The starting design is a 90-residue minibinder that rests its third and fourth helices, the loop between them and its tail on a mostly helical surface of its target, a nucleotide modification associated domain-containing protein from Phascolarctobacterium faecium.

Target sequence: MTEQEFIQAVKNKLNYIQGMFEIKNDQYSTDKDPLANFTTGARLMYGDNGFSVQYEALKAYAAKHVAHVYNNRLTGAKVQESIDDIICYFVIASVLADQELKERV

Starting design: NKEEGQELLDEIQELAQEVSASDDEGEIEELAEEIEGLAYEFFEALGISEGEADIVIELVKQFPTPKIQVGALVLILQVYLNPKWDYFSN

The two are predicted to dock like this:
Amino acid sequence: MTEQEFIQAVKNKLNYIQGMFEIKNDQYSTDKDPLANFTTGARLMYGDNGFSVQYEALKAYAAKHVAHVYNNRLTGAKVQESIDDIICYFVIASVLADQELKERV
Amino acid sequence: NKEEGQELLDEIQELAQEVSASDDEGEIEELAEEIEGLAYEFFEALGISEGEADIVIELVKQFPTPKIQVGALVLILQVYLNPKWDYFSN
Repeated sequence: MTEQEFIQAVKNKLNYIQGMFEIKNDQYSTDKDPLANFTTGARLMYGDNGFSVQYEALKAYAAKHVAHVYNNRLTGAKVQESIDDIICYFVIASVLADQELKERV
Repeated sequence: NKEEGQELLDEIQELAQEVSASDDEGEIEELAEEIEGLAYEFFEALGISEGEADIVIELVKQFPTPKIQVGALVLILQVYLNPKWDYFSN
């Protein structure tokens, strides 16, 4: 694989990940809080809905995919799907980190 | 068996509520041990491999506190039982 081929493959993957988020927004309505699932999980299990606690809920939701990836070879059944889901979860984790820092004065 | 998994998850959730309400570290540790045993029964009921189950339990132990670990386990098991929850957390 050449450097240019790798860079193009990375760009294509990032576009694919963006598409996954666009599909999810359509399924969950754009009028609702896009972080509602993490807020709900945090509040339900921990009685707190701050961004740091939402991150704990996020890590729990991603753990199934992490366990699947670690228990299988790269070409194993549904391993690529789990990798892409992990990427999506950790894009959201990065957004949560941004939100936490934004609330600093 | 999805029905058996749901019954085990319901039982785990009841114990998790007891963990949340407790201030006794000994009680929390005993409840967490019981929850872990039920979680392995849950994985067996759903046909999840022992290797994957061991990794999940190890990941849970990396969460910051015993109360957070129990909450994380409940959320993880909900994802296994209802795959639509994968996108529910997003």

The binder's third helix lays Glu52, Ile55 and Leu59 along the target between Ala63 and Asn71. Its fourth helix sets Leu75 among target Gly41, Met45 and Tyr61, and its tail reaches target Lys24 and His65. All structures and outcomes here come from computation, with no assay behind them. Each mutant is made from the running best, initially the starting design, and compared with it.

The first mutant combines Y87P and F88M, and the predicted change in binding is a decrease. Binder Tyr87 lies against target Lys24 and Tyr28, whereas proline sits by Asn37, Phe38, Tyr61 and Tyr89. The methionine finds target Asp85, Cys88 and Tyr89, where phenylalanine had no lasting partner. Losing the tyrosine ring may outweigh these gains, but this mutant cannot separate the two replacements.

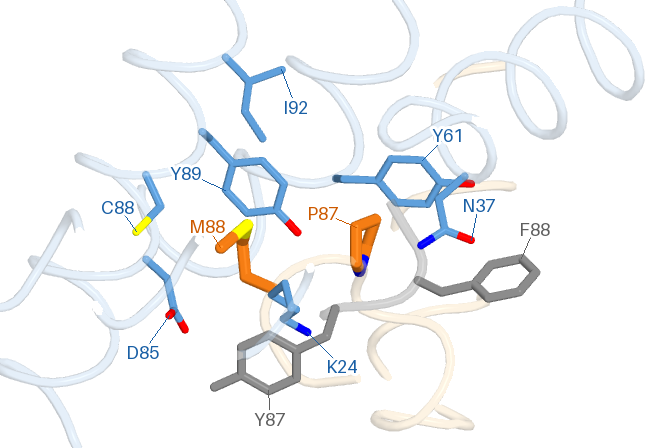
Y87P and F88M, with old side chains gray, new ones orange, and target residues including Lys24, Asn37 and Tyr89 blue. Each close-up shows one of several predicted models, with close polar atoms joined by dashes; the discussion ignores those that don't recur across predictions.

The variant carrying V74S and W85F is predicted to bind about as tightly as the running best, which stays in place. Serine gives up the valine's contact with target Met45, and phenylalanine only grazes target Tyr61, on which the tryptophan rested. Neither original contact seems decisive at this stage.

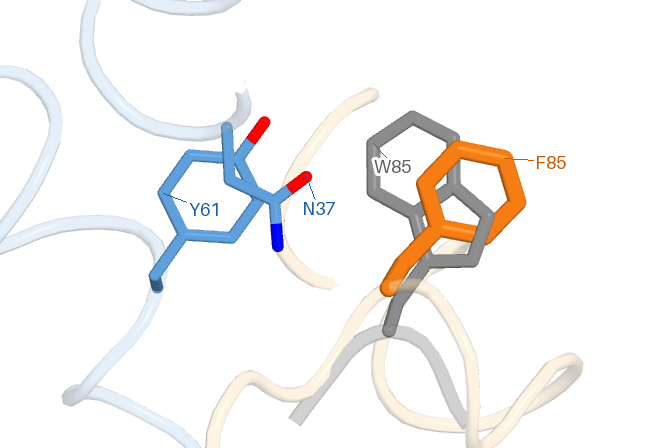
W85F beside target Asn37 and Tyr61.

With S49P and V79T in place, the binder is predicted to outperform the running best, and both are carried forward. Threonine, similar in shape to valine, stays against target Tyr61 and Lys64 and adds a backbone-mediated hydrogen bond with that lysine. Proline sacrifices the serine's hydrogen bond to target Asn71 but may stiffen its loop. Binder Lys84 also gains a backbone hydrogen bond with target Asn37. Either replacement could be responsible.

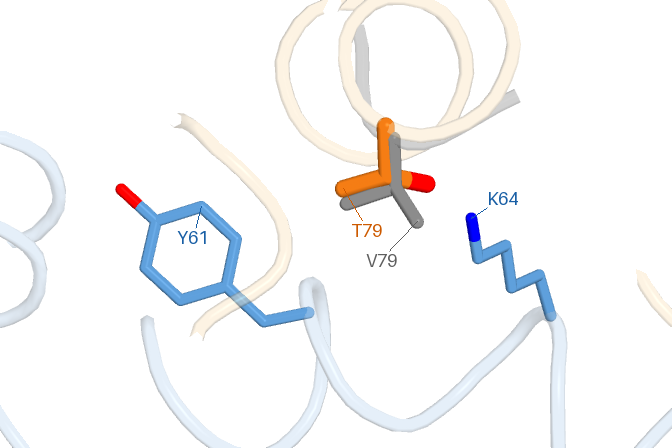
V79T beside target Tyr61 and Lys64.

For A72M, computed binding decreases. The alanine, on the binder's fourth helix, only brushes target Met45 and Ala60. Methionine presses on both, but binder Phe63 loses contact with target Glu56 and Ala60. The longer side chain probably gains its place at a neighbour's expense.

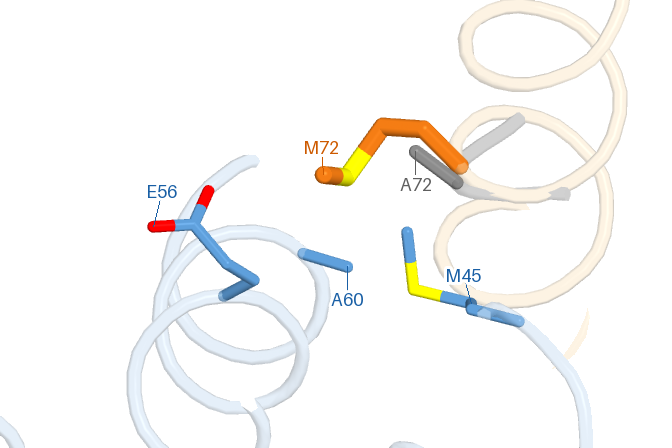
A72M among target Met45, Glu56 and Ala60.

The complex between the target and the L75W, Y80Q variant is predicted to be far weaker than that of the running best. Binder Leu75 ordinarily nestles among target Gly41, Met45, Ala60 and Tyr61, while binder Tyr80 leans on target Lys64. The mutant cannot be placed reliably, so its contacts are unknown. Tryptophan may be too large for the leucine's niche, though losing the tyrosine could also matter.

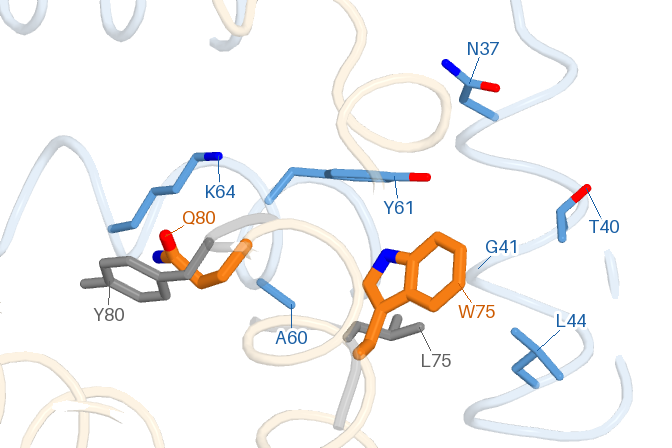
L75W and Y80Q with target Gly41, Ala60, Tyr61 and Lys64.

With I55M and K84L, the binder is expected to fall far short of the running best. Its Ile55 touches target Ala67, Tyr70 and Asn71, and the more flexible methionine keeps only the alanine and tyrosine. In the tail, leucine loses the backbone hydrogen bond with target Asn37. Separate parts of the interface loosen together, so the blame cannot be divided.

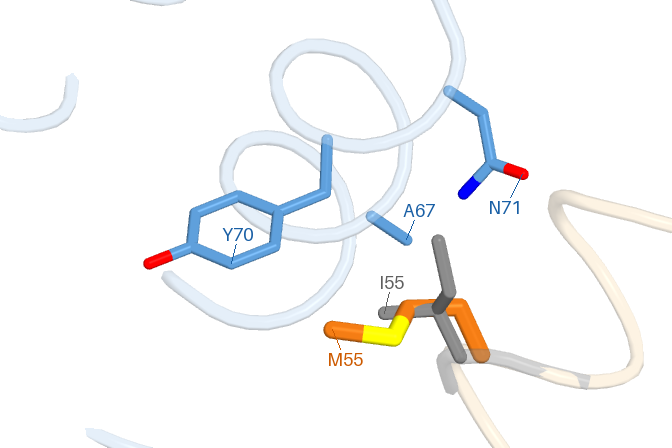
I55M beside target Ala67, Tyr70 and Asn71.

The predicted effect of Q6E with S20V is a decrease in binding. Both lie on the binder's first helix and have no persistent target contact before or after. Elsewhere, binder Leu75 leaves target Gly41 and the bond with target Asn37 disappears, while bonds with target Tyr46 form. The contacts do not explain how these replacements cause such shifts.

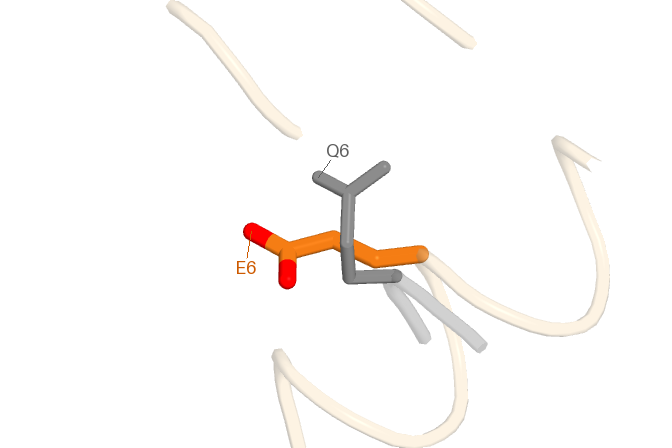
Q6E, with no target residue near enough to draw.

The F88Q variant is modelled as binding about as tightly as the running best and is not kept. In the running best, binder Phe88 now lies in a largely hydrophobic patch that includes target Phe21, Cys88, Tyr89 and Ile92. Glutamine instead hydrogen-bonds to target Tyr16 and Asp84, and the tail rearranges. The polar contacts apparently compensate for the lost packing.

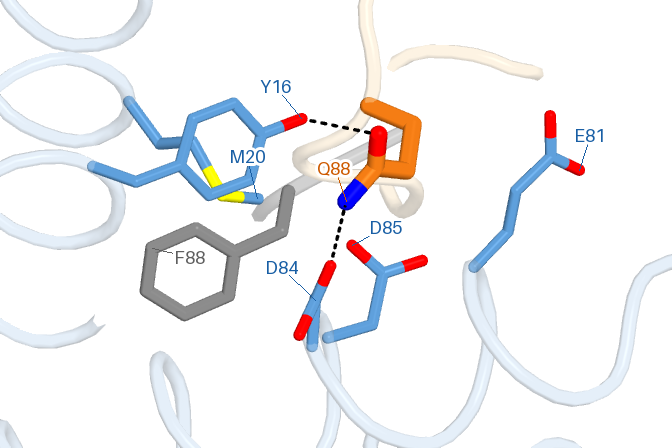
F88Q, with the old binder laid onto the new pose, near target Tyr16, Asp84 and Asp85.

With E18Q and F88M in place, the binder is predicted to surpass the running best, and it takes over that role. Methionine keeps target Asp85, Cys88 and Tyr89 and adds Met20, while target Phe21 passes to binder Tyr87. A flexible chain may let the neighbouring ring settle better. Binder position 18 is off the interface, which makes F88M the likelier contributor without proving it.

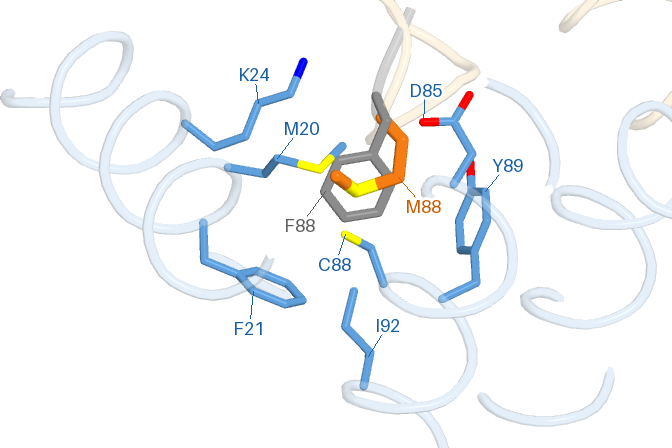
F88M among target Met20, Phe21, Cys88 and Tyr89.

For A72L with K84R, the computed change is a large decrease in binding. Beforehand, binder Ala72 touches target Met45 and binder Lys84 has its backbone bond with target Asn37. Afterwards no dependable binding arrangement emerges. Crowding at binder position 72 would agree with A72M, although the arginine may contribute.

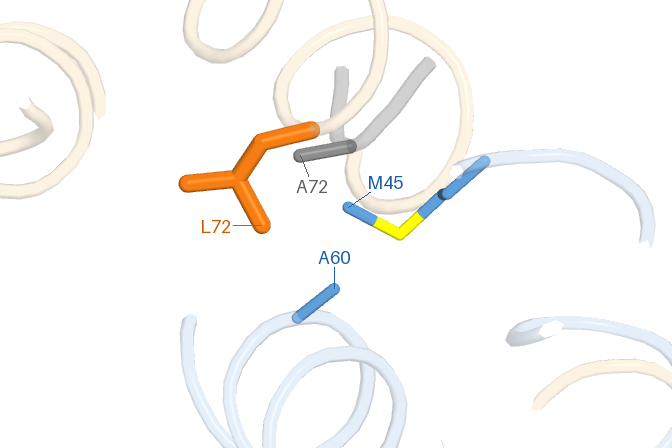
A72L beside target Met45 and Ala60.

The variant with Y87P alone is predicted to bind less tightly than the running best. Binder Tyr87 lies against target Phe21, Lys24, Tyr89 and Ile92, with backbone hydrogen bonds to Lys24 and Tyr89. Proline trades all of this for contact with target Asn37. It has neither an aromatic ring nor a backbone NH, which plausibly makes it a poor fit here.

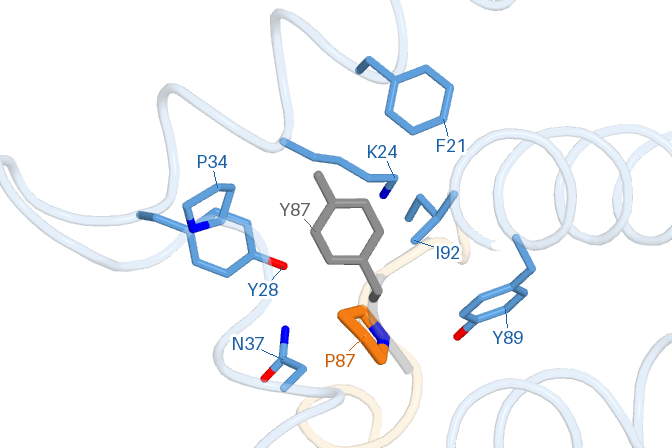
Y87P with target Phe21, Lys24, Asn37 and Tyr89.

With G71N, the binder is expected to outperform the running best, and the replacement is kept. The glycine, on the fourth helix, scarcely reaches target Met45. Asparagine rests against it and hydrogen-bonds to the backbone of target Leu44 and Met45, which seems to outweigh binder Leu75 losing target Ala60. Even hydrophobic residues offer polar backbone atoms to a well-placed amide.

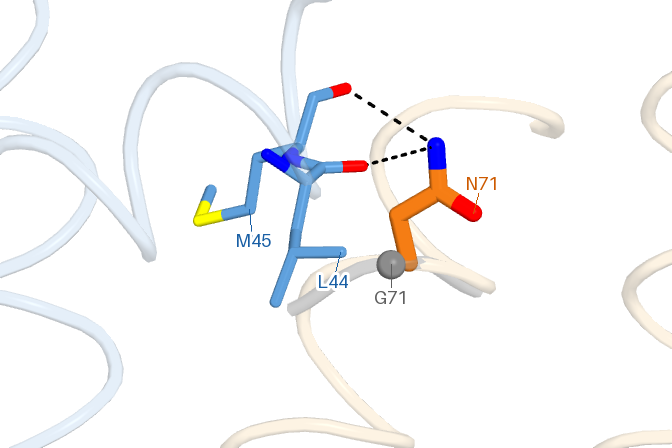
G71N beside target Leu44 and Met45.

For T79W, predicted binding drops sharply. Tryptophan keeps target Tyr61 and reaches Tyr89, but gives up the threonine's packing and hydrogen bond with target Lys64. The binder's tail also loses bonds with target Asn37 and Lys24, suggesting that the bulky ring disturbs its surroundings.

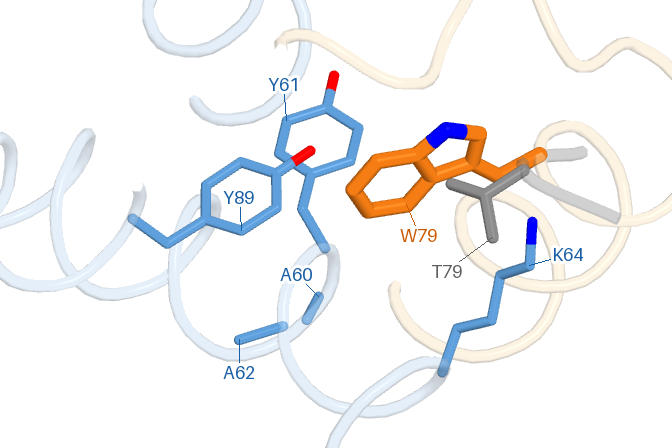
T79W among target Tyr61, Lys64 and Tyr89.

The F63M variant is computed to hold the target less tightly than the running best does. From the loop between the third and fourth helices, binder Phe63 spans target Met45, Glu56, Lys59 and Ala60. Methionine merely skims Glu56. Hydrophobicity alone seems insufficient where a broad, flat ring can cover the surface.

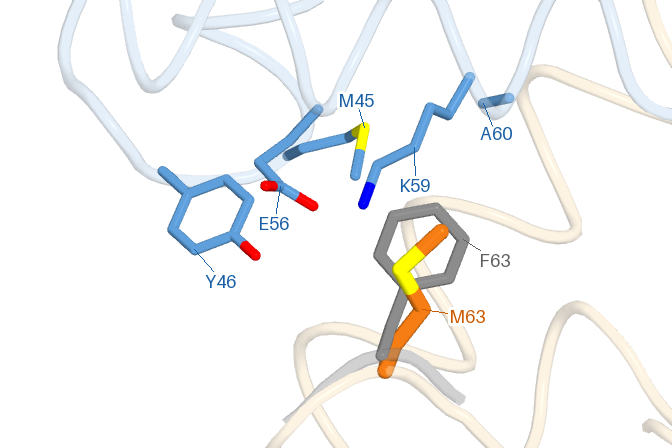
F63M with target Met45, Glu56, Lys59 and Ala60.

With I76L and W85I in place, the binder is predicted to underperform the running best. Leucine retains target Ala63 but loses Ala60. In the tail, isoleucine keeps target Tyr61 and gains a backbone bond with Asn37, yet lacks the tryptophan's reach to Thr40 and Leu44. Either loss of packing could account for the decline.

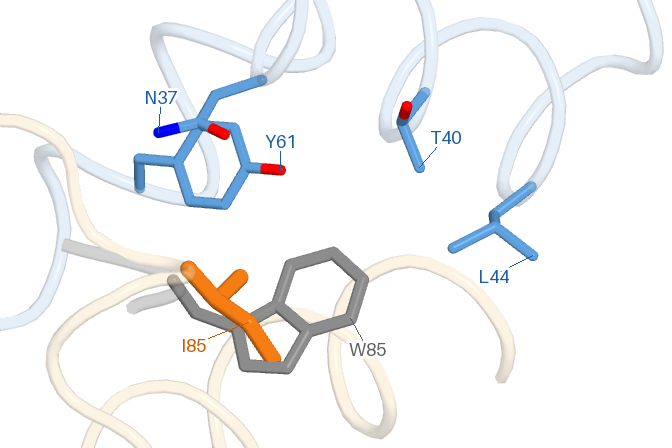
W85I among target Asn37, Thr40, Leu44 and Tyr61.

The modelled effect of I68F with L75G is a large decrease in binding. Phenylalanine keeps the isoleucine's contact with target Tyr46 and adds Glu56. Glycine, however, vacates the leucine's niche among target Gly41, Leu44, Met45 and Tyr61. The empty space and glycine's poor support for helices are likely causes, though L75G is not tested alone.

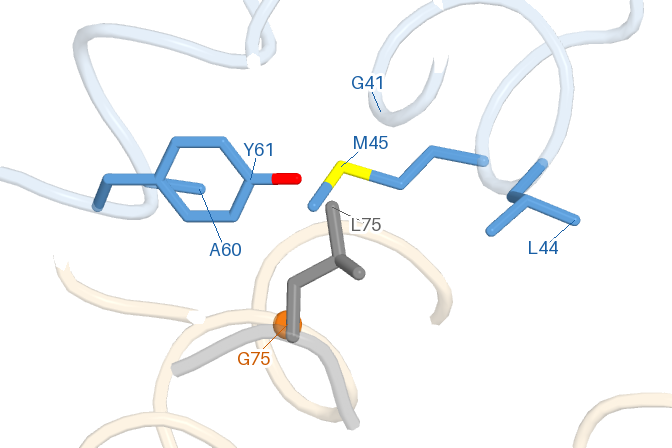
L75G among target Gly41, Leu44, Met45 and Tyr61.

The variant with P49S and F63R is predicted to bind less tightly than the running best. Serine restores the hydrogen bond to target Asn71. Arginine forms a salt bridge with target Glu56, but loses the ring's packing and brings positive charge close to target Lys59. The new polar bonds apparently fail to cover these costs, and removing the proline may add to them.

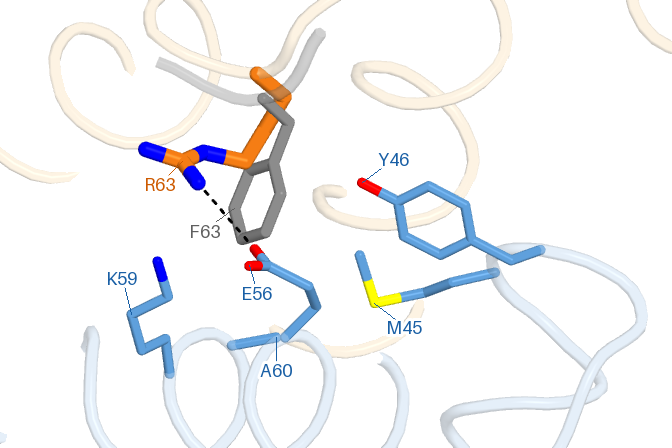
F63R with target Met45, Glu56 and Lys59.

With L59F and S89N, the binder is expected to trail the running best. Its Leu59 sits on target Ala63 and Val66, whereas phenylalanine exchanges Val66 for Lys59, and binder Phe63 loses target Ala60. The two rings may compete for room. The asparagine in the tail, like the serine before it, makes only glancing contacts, and its share is unknown.

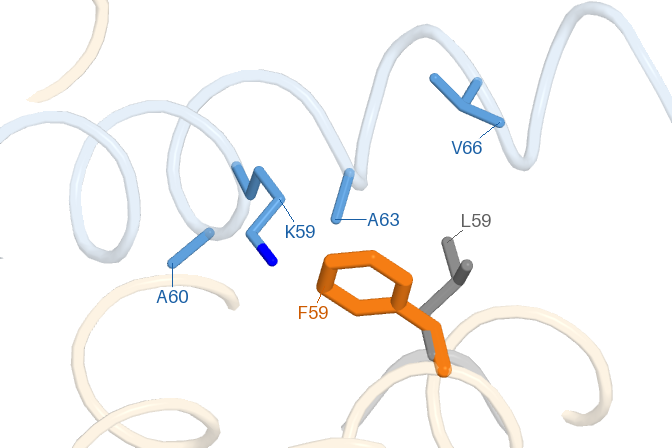
L59F beside target Lys59, Ala60, Ala63 and Val66.

For E52F with N71F, the predicted change is a steep decrease in binding. Each phenylalanine keeps its predecessor's packing partners, but binder position 52 loses its hydrogen bond to target His68, and binder position 71 loses those to the backbone of target Leu44 and Met45. Polar groups probably matter at one or both sites, as G71N also suggests.

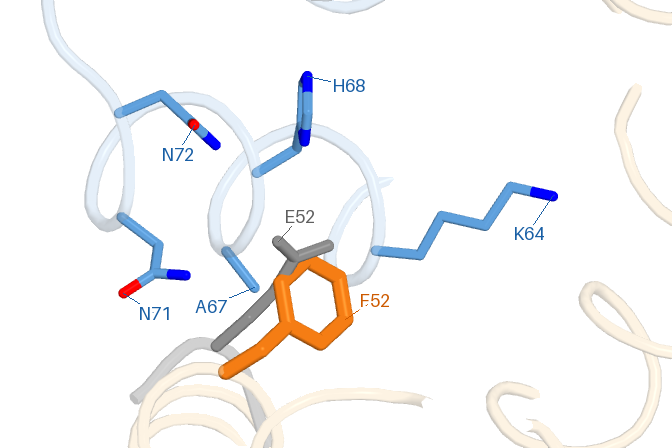
E52F beside target Ala67, His68 and Asn71.

The overall best design carries E18Q, S49P, G71N, V79T and F88M. It is predicted to bind far better than the starting design, and its interface is modelled with confidence.

Final design: NKEEGQELLDEIQELAQQVSASDDEGEIEELAEEIEGLAYEFFEALGIPEGEADIVIELVKQFPTPKIQVNALVLILQTYLNPKWDYMSN

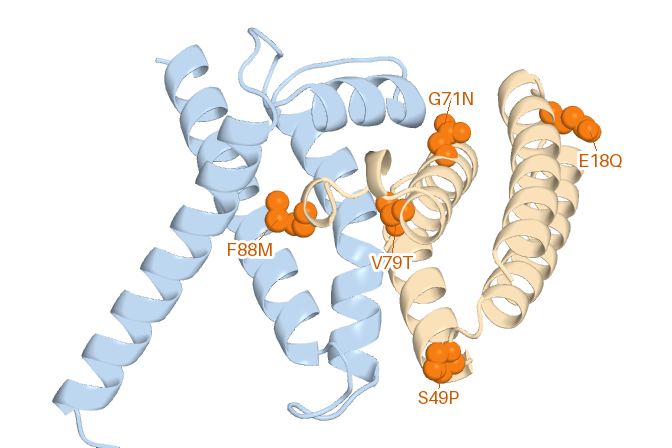
The whole final complex, with the target pale blue, the binder pale orange and side chains that differ from the start as orange spheres.

Against this target, the predictions favor a closely fitted hydrophobic centre. On the binder, that means leucine at 75 in the niche beside target Gly41, a flat phenylalanine at 63, a small alanine at 72 and, less certainly, the original branched side chains at 55, 59 and 76. Around it they favor polar binder residues that both pack and hydrogen-bond: most clearly Asn71, and probably Thr79 and Glu52. In the tail they favor aromatic rings at 85 and 87, a preserved backbone bond at 84, and probably methionine at the more tolerant position 88.

The predictions argue against extra bulk at binder positions 72 and 79, proline at 87, and exchanging the ring at 63 for a flexible or charged chain. Paired replacements also caution against greatly enlarging or removing the side chain at 75, and against replacing the hydrogen-bonding groups at 52 and 71 with hydrophobic rings.